Engineer: The target is a KilA-N domain-containing protein from Enterobacterales: MSNVANKSLPVIAGVLISTDDEGRFNLNALHKASGLGANKAPAQWLRTNAAQELVQEVTDMQICTSPIHSIKGGPNQGTFAHELLAVEYAGWISPAFRLKFEAHSGGLLCYSLGINVYFWTS

The starting design is a 68-residue minibinder: RSELERILRKIPGPSRRLYLLMYRMIVRYKAAGNDERARELARALVRALRRRPGPDREIAEEIIAEIV

Structure prediction before any mutation:
């Protein structure tokens, strides 16, 4: 019955993946959830040519105000990215992490199956 | 499967994975009955394909239009 949290935000490895007021995902939260060091931080990804090309692609699609948005200070600070770019950042961390985020952020797999998808302890 | 997936796999560079992701999300939203979100992503993908030359672009656009 009670199958959706009020906020419906993904939690990965105990880390809430917060969003800003346009629903962009906090990449710093994704980085924290990955458990990896500074070499996998969002700023390192955004310096790559591949990430810059992807940011431009999403910009040209005209589906959001800005595909990347930084909030400096306050309780929801971080570098925030459109869902498409957040998945790509997760994949840059690793293919396995991409799958974790896509499953949680999408929620669609559970809904699209039309049945309860429960985790049973083994 | 699909012929669209084969066409999108020919896209060079990092856009290939982005477009394949968009295709998967369009299918997921359509299957979930969220036609509005599926159409929004489909229009975005078509706009992206129109901005680059490539073989089978028009076929890809036709397939995307049929999904939504």
């Amino acid at each position: 019955m009670s199958n959706v949290a009020n906020k419906s935000l993904p939690v990965i490895a105990g880390v809430l993946i917060s969003t800003d007021d346009e629903g962009r995902f906090n990449l710093n939260a994704l980085h924290k959830a990955s458990g990896l060091g500074a070499n996998k931080a969002p700023a390192q990804w955004l310096r790559t040519n591949a990430a810059q090309e992807l940011v431009q692609e999403v910009t040209d699609m005209q589906i959001c105000t800005s595909p990347i948005h930084s909030i400096k200070g306050g309780p929801n600070q971080g570098t925030f990215a459109h869902e498409l770019l957040a998945v790509e950042y997760a994949g840059w961390i690793s293919p396995a992490f991409r799958l974790k985020f896509e499953a949680h952020s999408g929620g669609l797999l559970c809904y699209s199956l039309g049945i309860n998808v429960y985790f049973w302890t083994s | 499967r699909s012929e669209l997936e084969r066409i999108l796999r020919k896209i060079p560079g990092p856009s290939r994975r982005l477009y394949l992701l968009m295709y998967r999300m369009i299918v997921r939203y359509k299957a979930a009955g969220n036609d509005e979100r599926a159409r929004e992503l489909a229009r975005a993908l078509v706009r992206a394909l129109r901005r680059r030359p490539g073989p089978d672009r028009e076929i890809a656009e036709e397939i995307i239009a049929e999904i939504v």

Where do they meet?

Analyst: All the structures and outcomes here are computed predictions, untested by experiment. The target offers a hydrophobic patch of Leu54, Met61, Leu84 and Val87, bordered by acidic residues including Glu57, Asp60, Glu88 and Glu102. The binder's second helix covers the patch with Leu18, Leu21 and Met22, while its third helix lies beside the target's Asp60, Met61 and Ile63.

Engineer: The first mutant of the binder changes arginine 1 to methionine, methionine 25 to arginine and valine 27 to arginine. What happens?

Analyst: Of the old residues, only Met25 has a steady contact, with target Leu84. The mutant is predicted to improve binding and becomes the parent, the design that later edits build on. Arg25 forms a salt bridge with target Glu83 and a hydrogen bond with target Ser105. It plausibly suits this polar rim better than methionine, though its effect is not isolated.

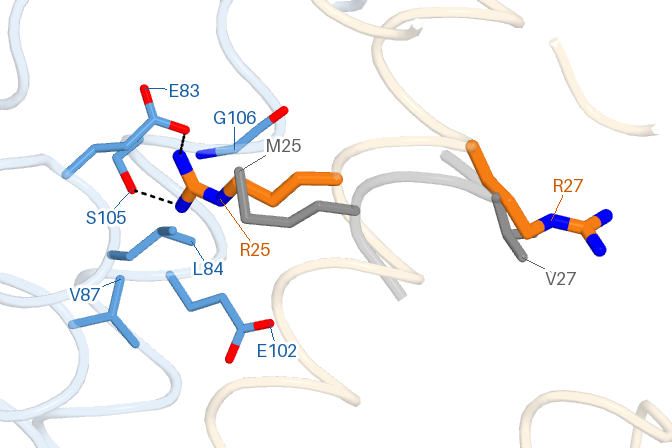
Methionine 25 to arginine and valine 27 to arginine, with old side chains gray, new ones orange and target residues, including Glu83, Leu84 and Ser105, blue. Dashes in these pictures mark polar contacts in a single prediction; the text follows the consensus of the predictions, so the two can differ.

Engineer: What about arginine 28 to glutamine?

Analyst: In the parent, Arg28 rests against target Gly106. The edit is predicted to be neutral and is not kept. Gln28 touches target Trp120 instead, while binder Tyr29 loses a hydrogen bond to target Glu83, so gains and losses may cancel.

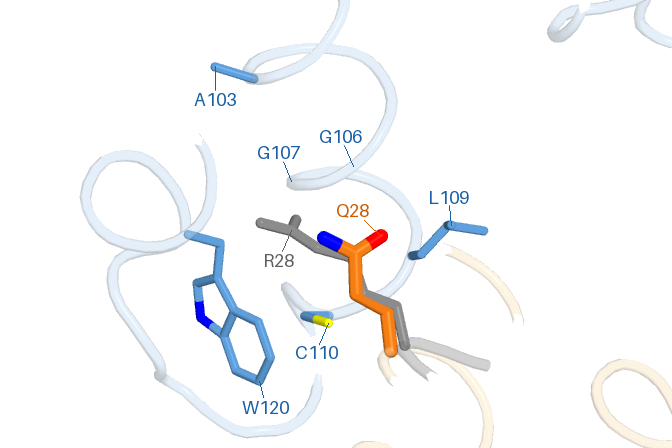
Arginine 28 to glutamine, near target Gly106 and Trp120.

Engineer: And alanine 44 to glycine?

Analyst: Ala44, in the third helix, sits against target Met61 and Ile63. The modelled interaction gets stronger, making this the parent. Glycine hardly reaches either residue, but binder Arg47 now meets target Gln62, and binder Ala48 meets target Met61. Removing the methyl group probably lets the helix settle closer.

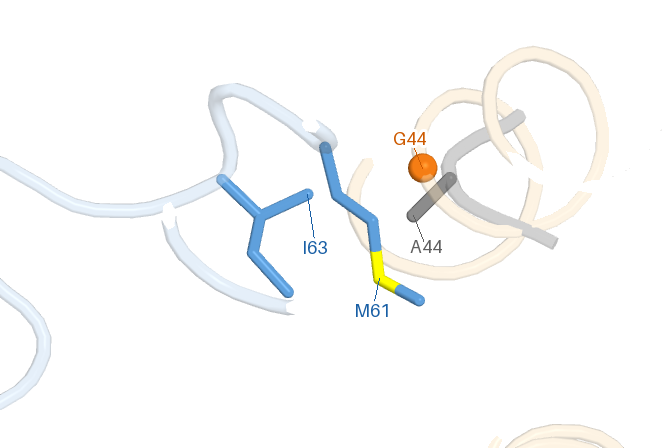
Alanine 44 to glycine, beside target Met61 and Ile63.

Engineer: How do serine 15 to tyrosine, methionine 22 to isoleucine and tyrosine 29 to histidine fare together?

Analyst: Ser15 hydrogen-bonds to target Glu57, Met22 touches target Met61 and Leu84, and Tyr29 hydrogen-bonds to target Glu83. This mutant ranks far lower, so the parent stays. Tyr15 lies against target Leu54 and Glu57 without the hydrogen bond, Ile22 retains only Leu84, and His29 has no steady partner. Any of these losses could contribute.

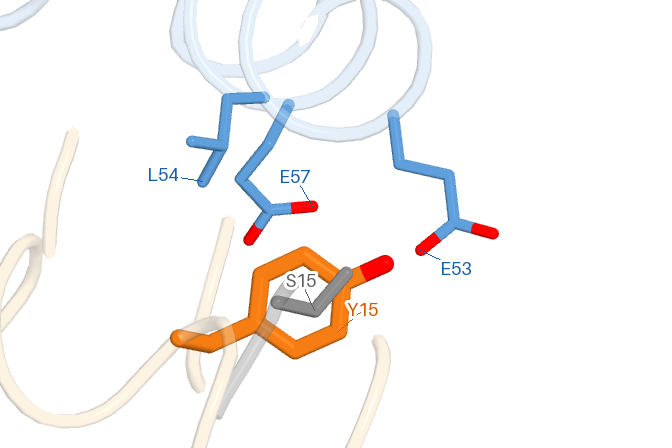
Serine 15 to tyrosine, with target Glu53, Leu54 and Glu57.

Engineer: Suppose the edits are arginine 17 to tyrosine, arginine 28 to phenylalanine and tyrosine 29 to arginine.

Analyst: Arg17 forms a salt bridge with target Glu88, Arg28 now hydrogen-bonds to the target backbone at Glu102 and Gly106, and Tyr29 holds target Glu83. The combination is predicted to be strongly deleterious and is dropped. Tyr17 hydrogen-bonds to target Glu88 and Arg98, Phe28 touches target Cys110, and Arg29 pairs with Glu83. However, the binder shifts, and its Pro14 and Ser15 lose contacts, which may outweigh the new ones.

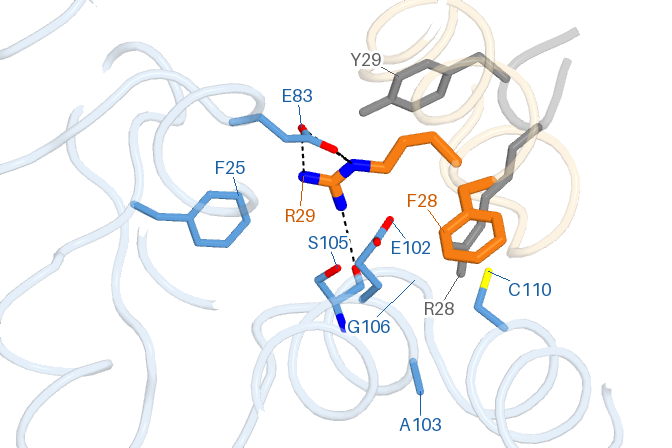
Arginine 28 to phenylalanine and tyrosine 29 to arginine, near target Glu83, Ser105 and Cys110.

Engineer: What of arginine 24 to methionine, glutamate 40 to valine and arginine 47 to isoleucine?

Analyst: Arg24 pairs with target Glu102, Glu40 touches target Ile63, and Arg47 hydrogen-bonds to the backbone of target Met61. The mutant ranks about level with the parent, which stays. Met24 has no steady contact, Val40 still touches Ile63, and Ile47 lies against target Met61 and Gln62. Losing the salt bridge may be offset by removing repulsion between Arg24 and target Arg98.

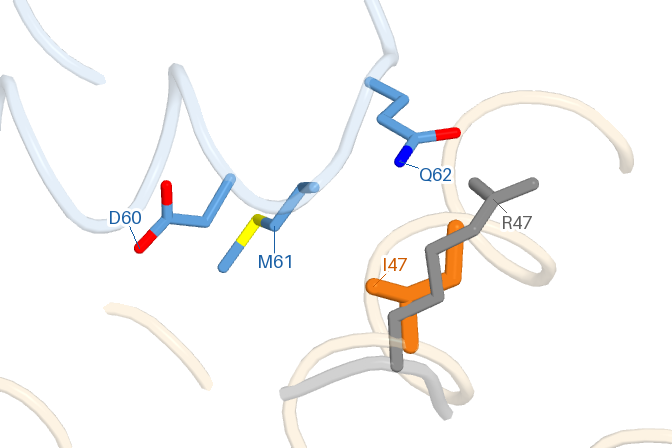
Arginine 47 to isoleucine, beside target Asp60, Met61 and Gln62.

Engineer: Take proline 14 to valine, methionine 22 to leucine and arginine 28 to phenylalanine.

Analyst: Pro14 touches target Ala50 and Leu54, Met22 covers target Met61 and Leu84, and Arg28 bonds to the target backbone. These edits are predicted to be beneficial, and all pass into the new parent. Val14 adds target Glu53 to proline's contacts, Leu22 keeps methionine's partners, and Phe28 lies over target Gly106 and Gly107. A better nonpolar fit is plausible, but this mutant alone cannot show which edit matters.

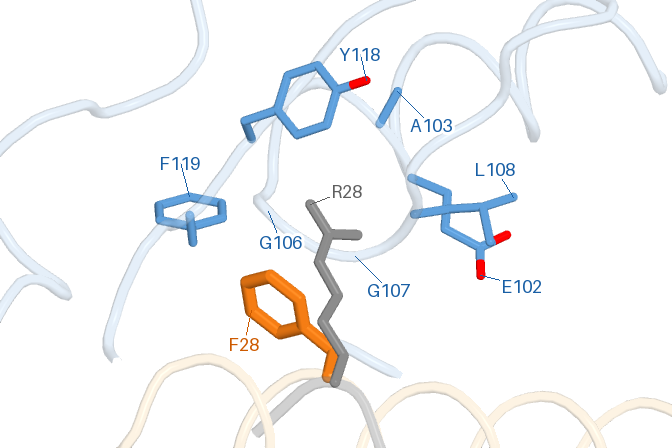
Arginine 28 to phenylalanine, near target Glu102, Gly106 and Gly107.

Engineer: What does glycine 44 to serine do?

Analyst: Gly44 only grazes target Met61 and Ile63. Serine is predicted to impair binding, so glycine stays. Ser44 contacts Ile63, the pose shifts, and binder Val14 leaves target Ala50 and Glu53. Even a small side chain seems to act as a wedge here.

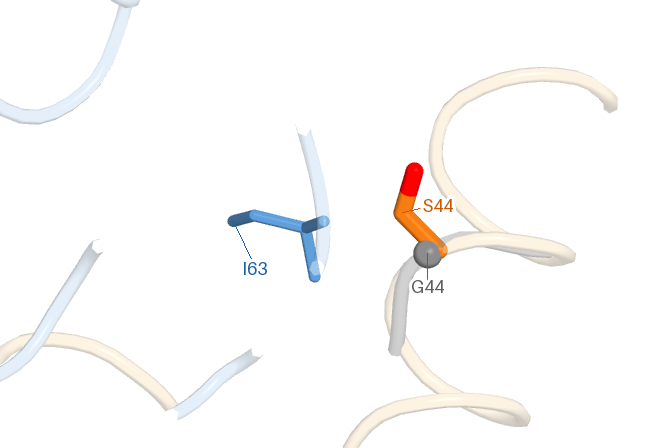
Glycine 44 to serine beside target Ile63, with the old binder laid onto the new pose.

Engineer: And reverting phenylalanine 28 to arginine?

Analyst: Phe28 covers target Gly106 and Gly107. The modelled interaction is essentially unchanged, and the parent keeps phenylalanine. Arg28 hydrogen-bonds to the target backbone at Glu102 and Ala103 and touches target Gly106 and Leu108. Since either residue serves, the earlier gain probably owes more to binder Val14, Leu22 or both.

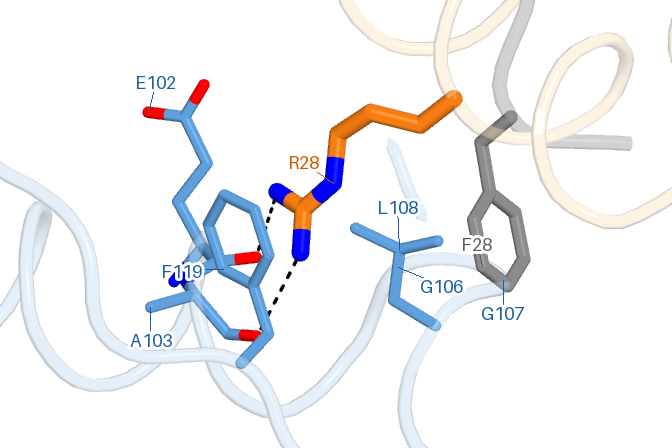
Phenylalanine 28 to arginine, with target Glu102, Ala103, Gly106 and Leu108.

Engineer: How about arginine 17 to aspartate, leucine 18 to lysine and tyrosine 29 to lysine?

Analyst: Arg17 pairs with target Glu88, and Tyr29 bonds to target Glu83. Leu18 sits among target Leu54, Glu57, Val58, Met61 and Leu84. The mutant ranks far lower and is discarded. Its placement is too uncertain to read contacts from. Burying lysine in a hydrophobic patch and setting aspartate beside a glutamate are both likely to be costly.

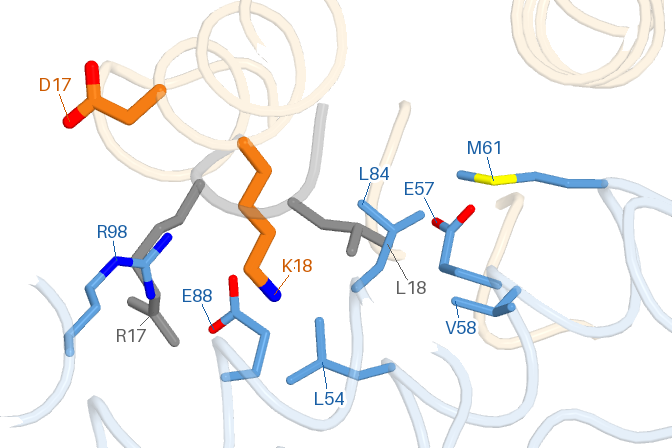
Leucine 18 to lysine and arginine 17 to aspartate, laid onto the parent's pose, with target Leu54, Met61, Leu84 and Glu88.

Engineer: What if phenylalanine 28 to arginine comes with serine 15 to alanine and glutamate 36 to arginine?

Analyst: Phe28 lies on target Gly106 and Gly107, Ser15 bonds to target Glu57, and Glu36 has no steady contact. This set is predicted to be neutral and is not carried forward. Arg28 again finds the target backbone, Ala15 scarcely reaches Glu57, and Arg36 stays unengaged. The serine's hydrogen bond therefore looks dispensable.

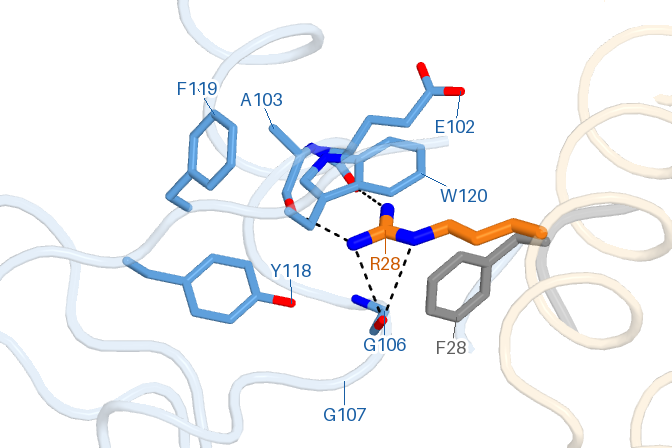
Phenylalanine 28 to arginine, near target Glu102, Ala103, Gly106 and Gly107.

Engineer: Consider arginine 24 to serine, tyrosine 29 to tryptophan and glutamate 61 to aspartate.

Analyst: Arg24 pairs with target Glu102, Tyr29 both bonds to and rests on target Glu83, and binder Glu61 has no steady contact. The modelled interaction gets much weaker, so the parent stands. Ser24 touches target Tyr111 but cannot form the salt bridge, and Trp29 keeps only the hydrogen bond. Binder Val14 and Arg25 also lose contacts. Since losing Arg24 is tolerated in an earlier mutant, tryptophan is a suspect, though an unproven one.

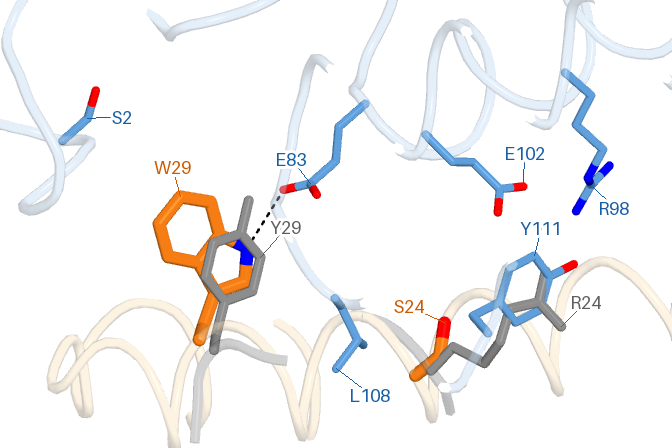
Arginine 24 to serine and tyrosine 29 to tryptophan, with target Glu83, Glu102 and Tyr111.

Engineer: And arginine 47 to tyrosine alone?

Analyst: Arg47 bonds to the backbone of target Met61 and touches target Gln62. The edit is predicted to impair binding severely and is not kept. Tyr47 hydrogen-bonds to Gln62 instead, while binder Val14 and Arg17 lose contacts. Isoleucine also lacks the backbone bond yet is tolerated in combination, so the rigid ring's bulk is the likelier problem.

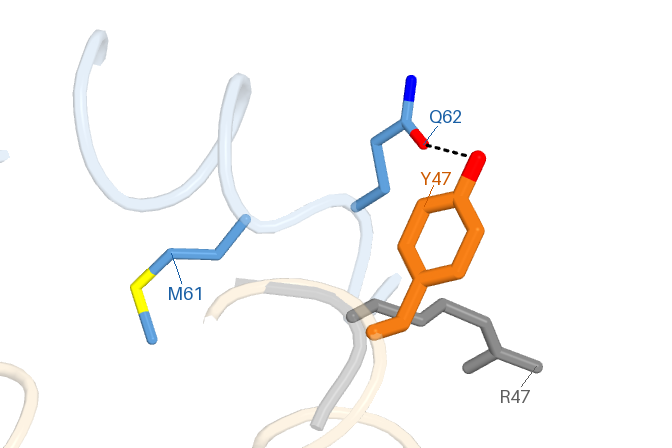
Arginine 47 to tyrosine beside target Met61 and Gln62, with the old binder laid onto the new pose.

Engineer: What comes of leucine 22 to phenylalanine, alanine 31 to isoleucine and glutamate 40 to arginine?

Analyst: Leu22 covers target Met61 and Leu84, Ala31 has no steady partner, and Glu40 touches target Ile63. Together they are predicted to be highly deleterious, leaving the parent in place. Phe22 reaches Ile63 as well, Ile31 meets target Leu113, and Arg40 disengages. The pose shifts, perhaps because the larger nonpolar side chains keep the helix from seating as before.

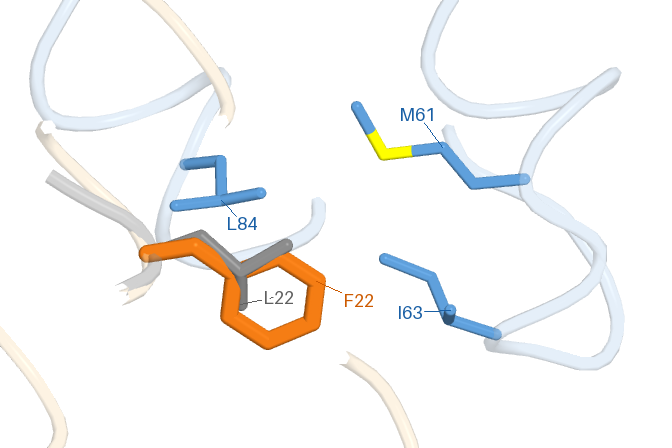
Leucine 22 to phenylalanine, with target Met61, Ile63 and Leu84.

Engineer: What about glycine 44 to tyrosine?

Analyst: Gly44 just brushes target Met61 and Ile63. With tyrosine the design ranks far lower, and glycine is retained. Tyr44 lies on Ile63, but binder Glu40 loses that contact, and binder Arg17 and Tyr29 lose some packing. Like alanine and serine, it suggests there is little room here.

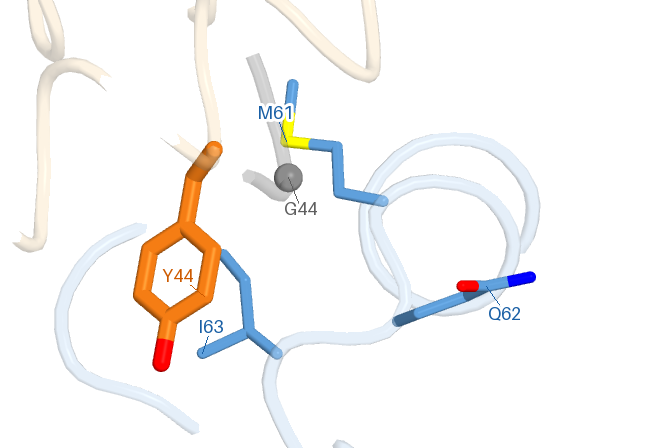
Glycine 44 to tyrosine, beside target Met61, Gln62 and Ile63.

Engineer: And leucine 21 to phenylalanine, phenylalanine 28 to leucine and arginine 37 to serine?

Analyst: Leu21 touches target Leu84, Val87 and Glu102. Phe28 covers the two target glycines, and Arg37 bonds to target His82 and pairs with target Glu83. The modelled interaction gets weaker, and the edits are dropped. Phe21 adds Glu83 to its contacts, Leu28 moves to target Leu109, Cys110 and Trp120, and Ser37 has no steady partner. Binder Tyr29 also loses its hydrogen bond, so a thinner polar network around Glu83 may be responsible.

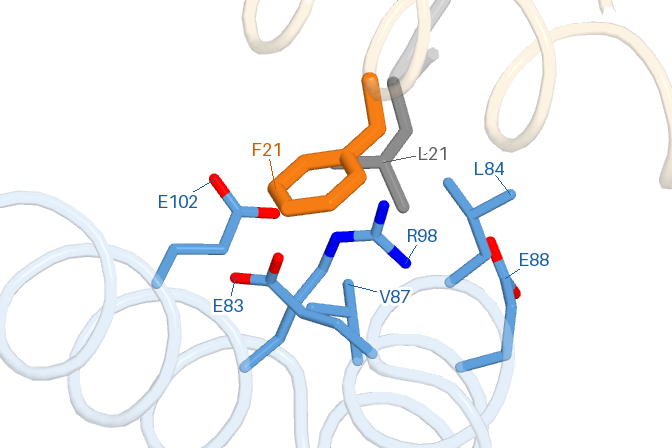
Leucine 21 to phenylalanine, with target Glu83, Leu84, Val87 and Glu102.

Engineer: Which design is best overall?

Analyst: The current parent, which ranks far higher than the start. It carries Met1, Val14, Leu22, Arg25, Arg27, Phe28 and Gly44: MSELERILRKIPGVSRRLYLLLYRRIRFYKAAGNDERARELARGLVRALRRRPGPDREIAEEIIAEIV

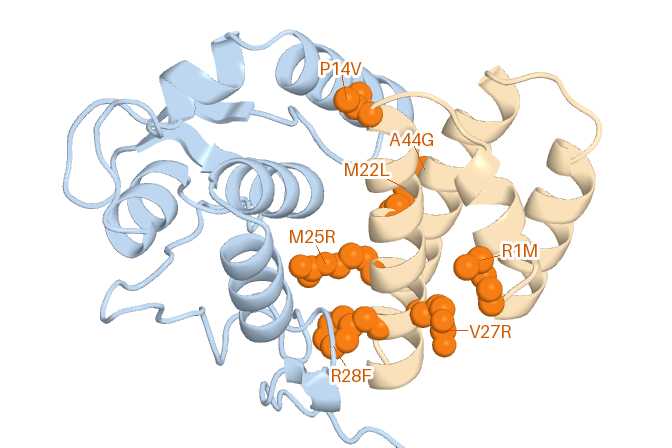
The whole final complex, with the target pale blue, the binder pale orange and side chains that differ from the start as orange spheres.

Engineer: So what does this target want from a binder?

Analyst: The predictions favor an aliphatic face, with binder Val14, Leu18, Leu21 and Leu22 covering the hydrophobic patch. Around it, they favor hydrogen-bond donors and positive charges facing the target's acids: binder Tyr19 to Glu57, binder Arg17 to Glu88, binder Arg51 to Asp60, and binder Arg25, Tyr29 and Arg37 to Glu83. On the binder, position 44 does best as glycine, while position 28 accepts phenylalanine or arginine.

Single edits argue against a side chain at 44 or tyrosine at 47. Combined edits warn, less conclusively, against charge at 18, an acid at 17, aromatic rings at 15, 21 or 22, and replacing binder Tyr29 or Arg37.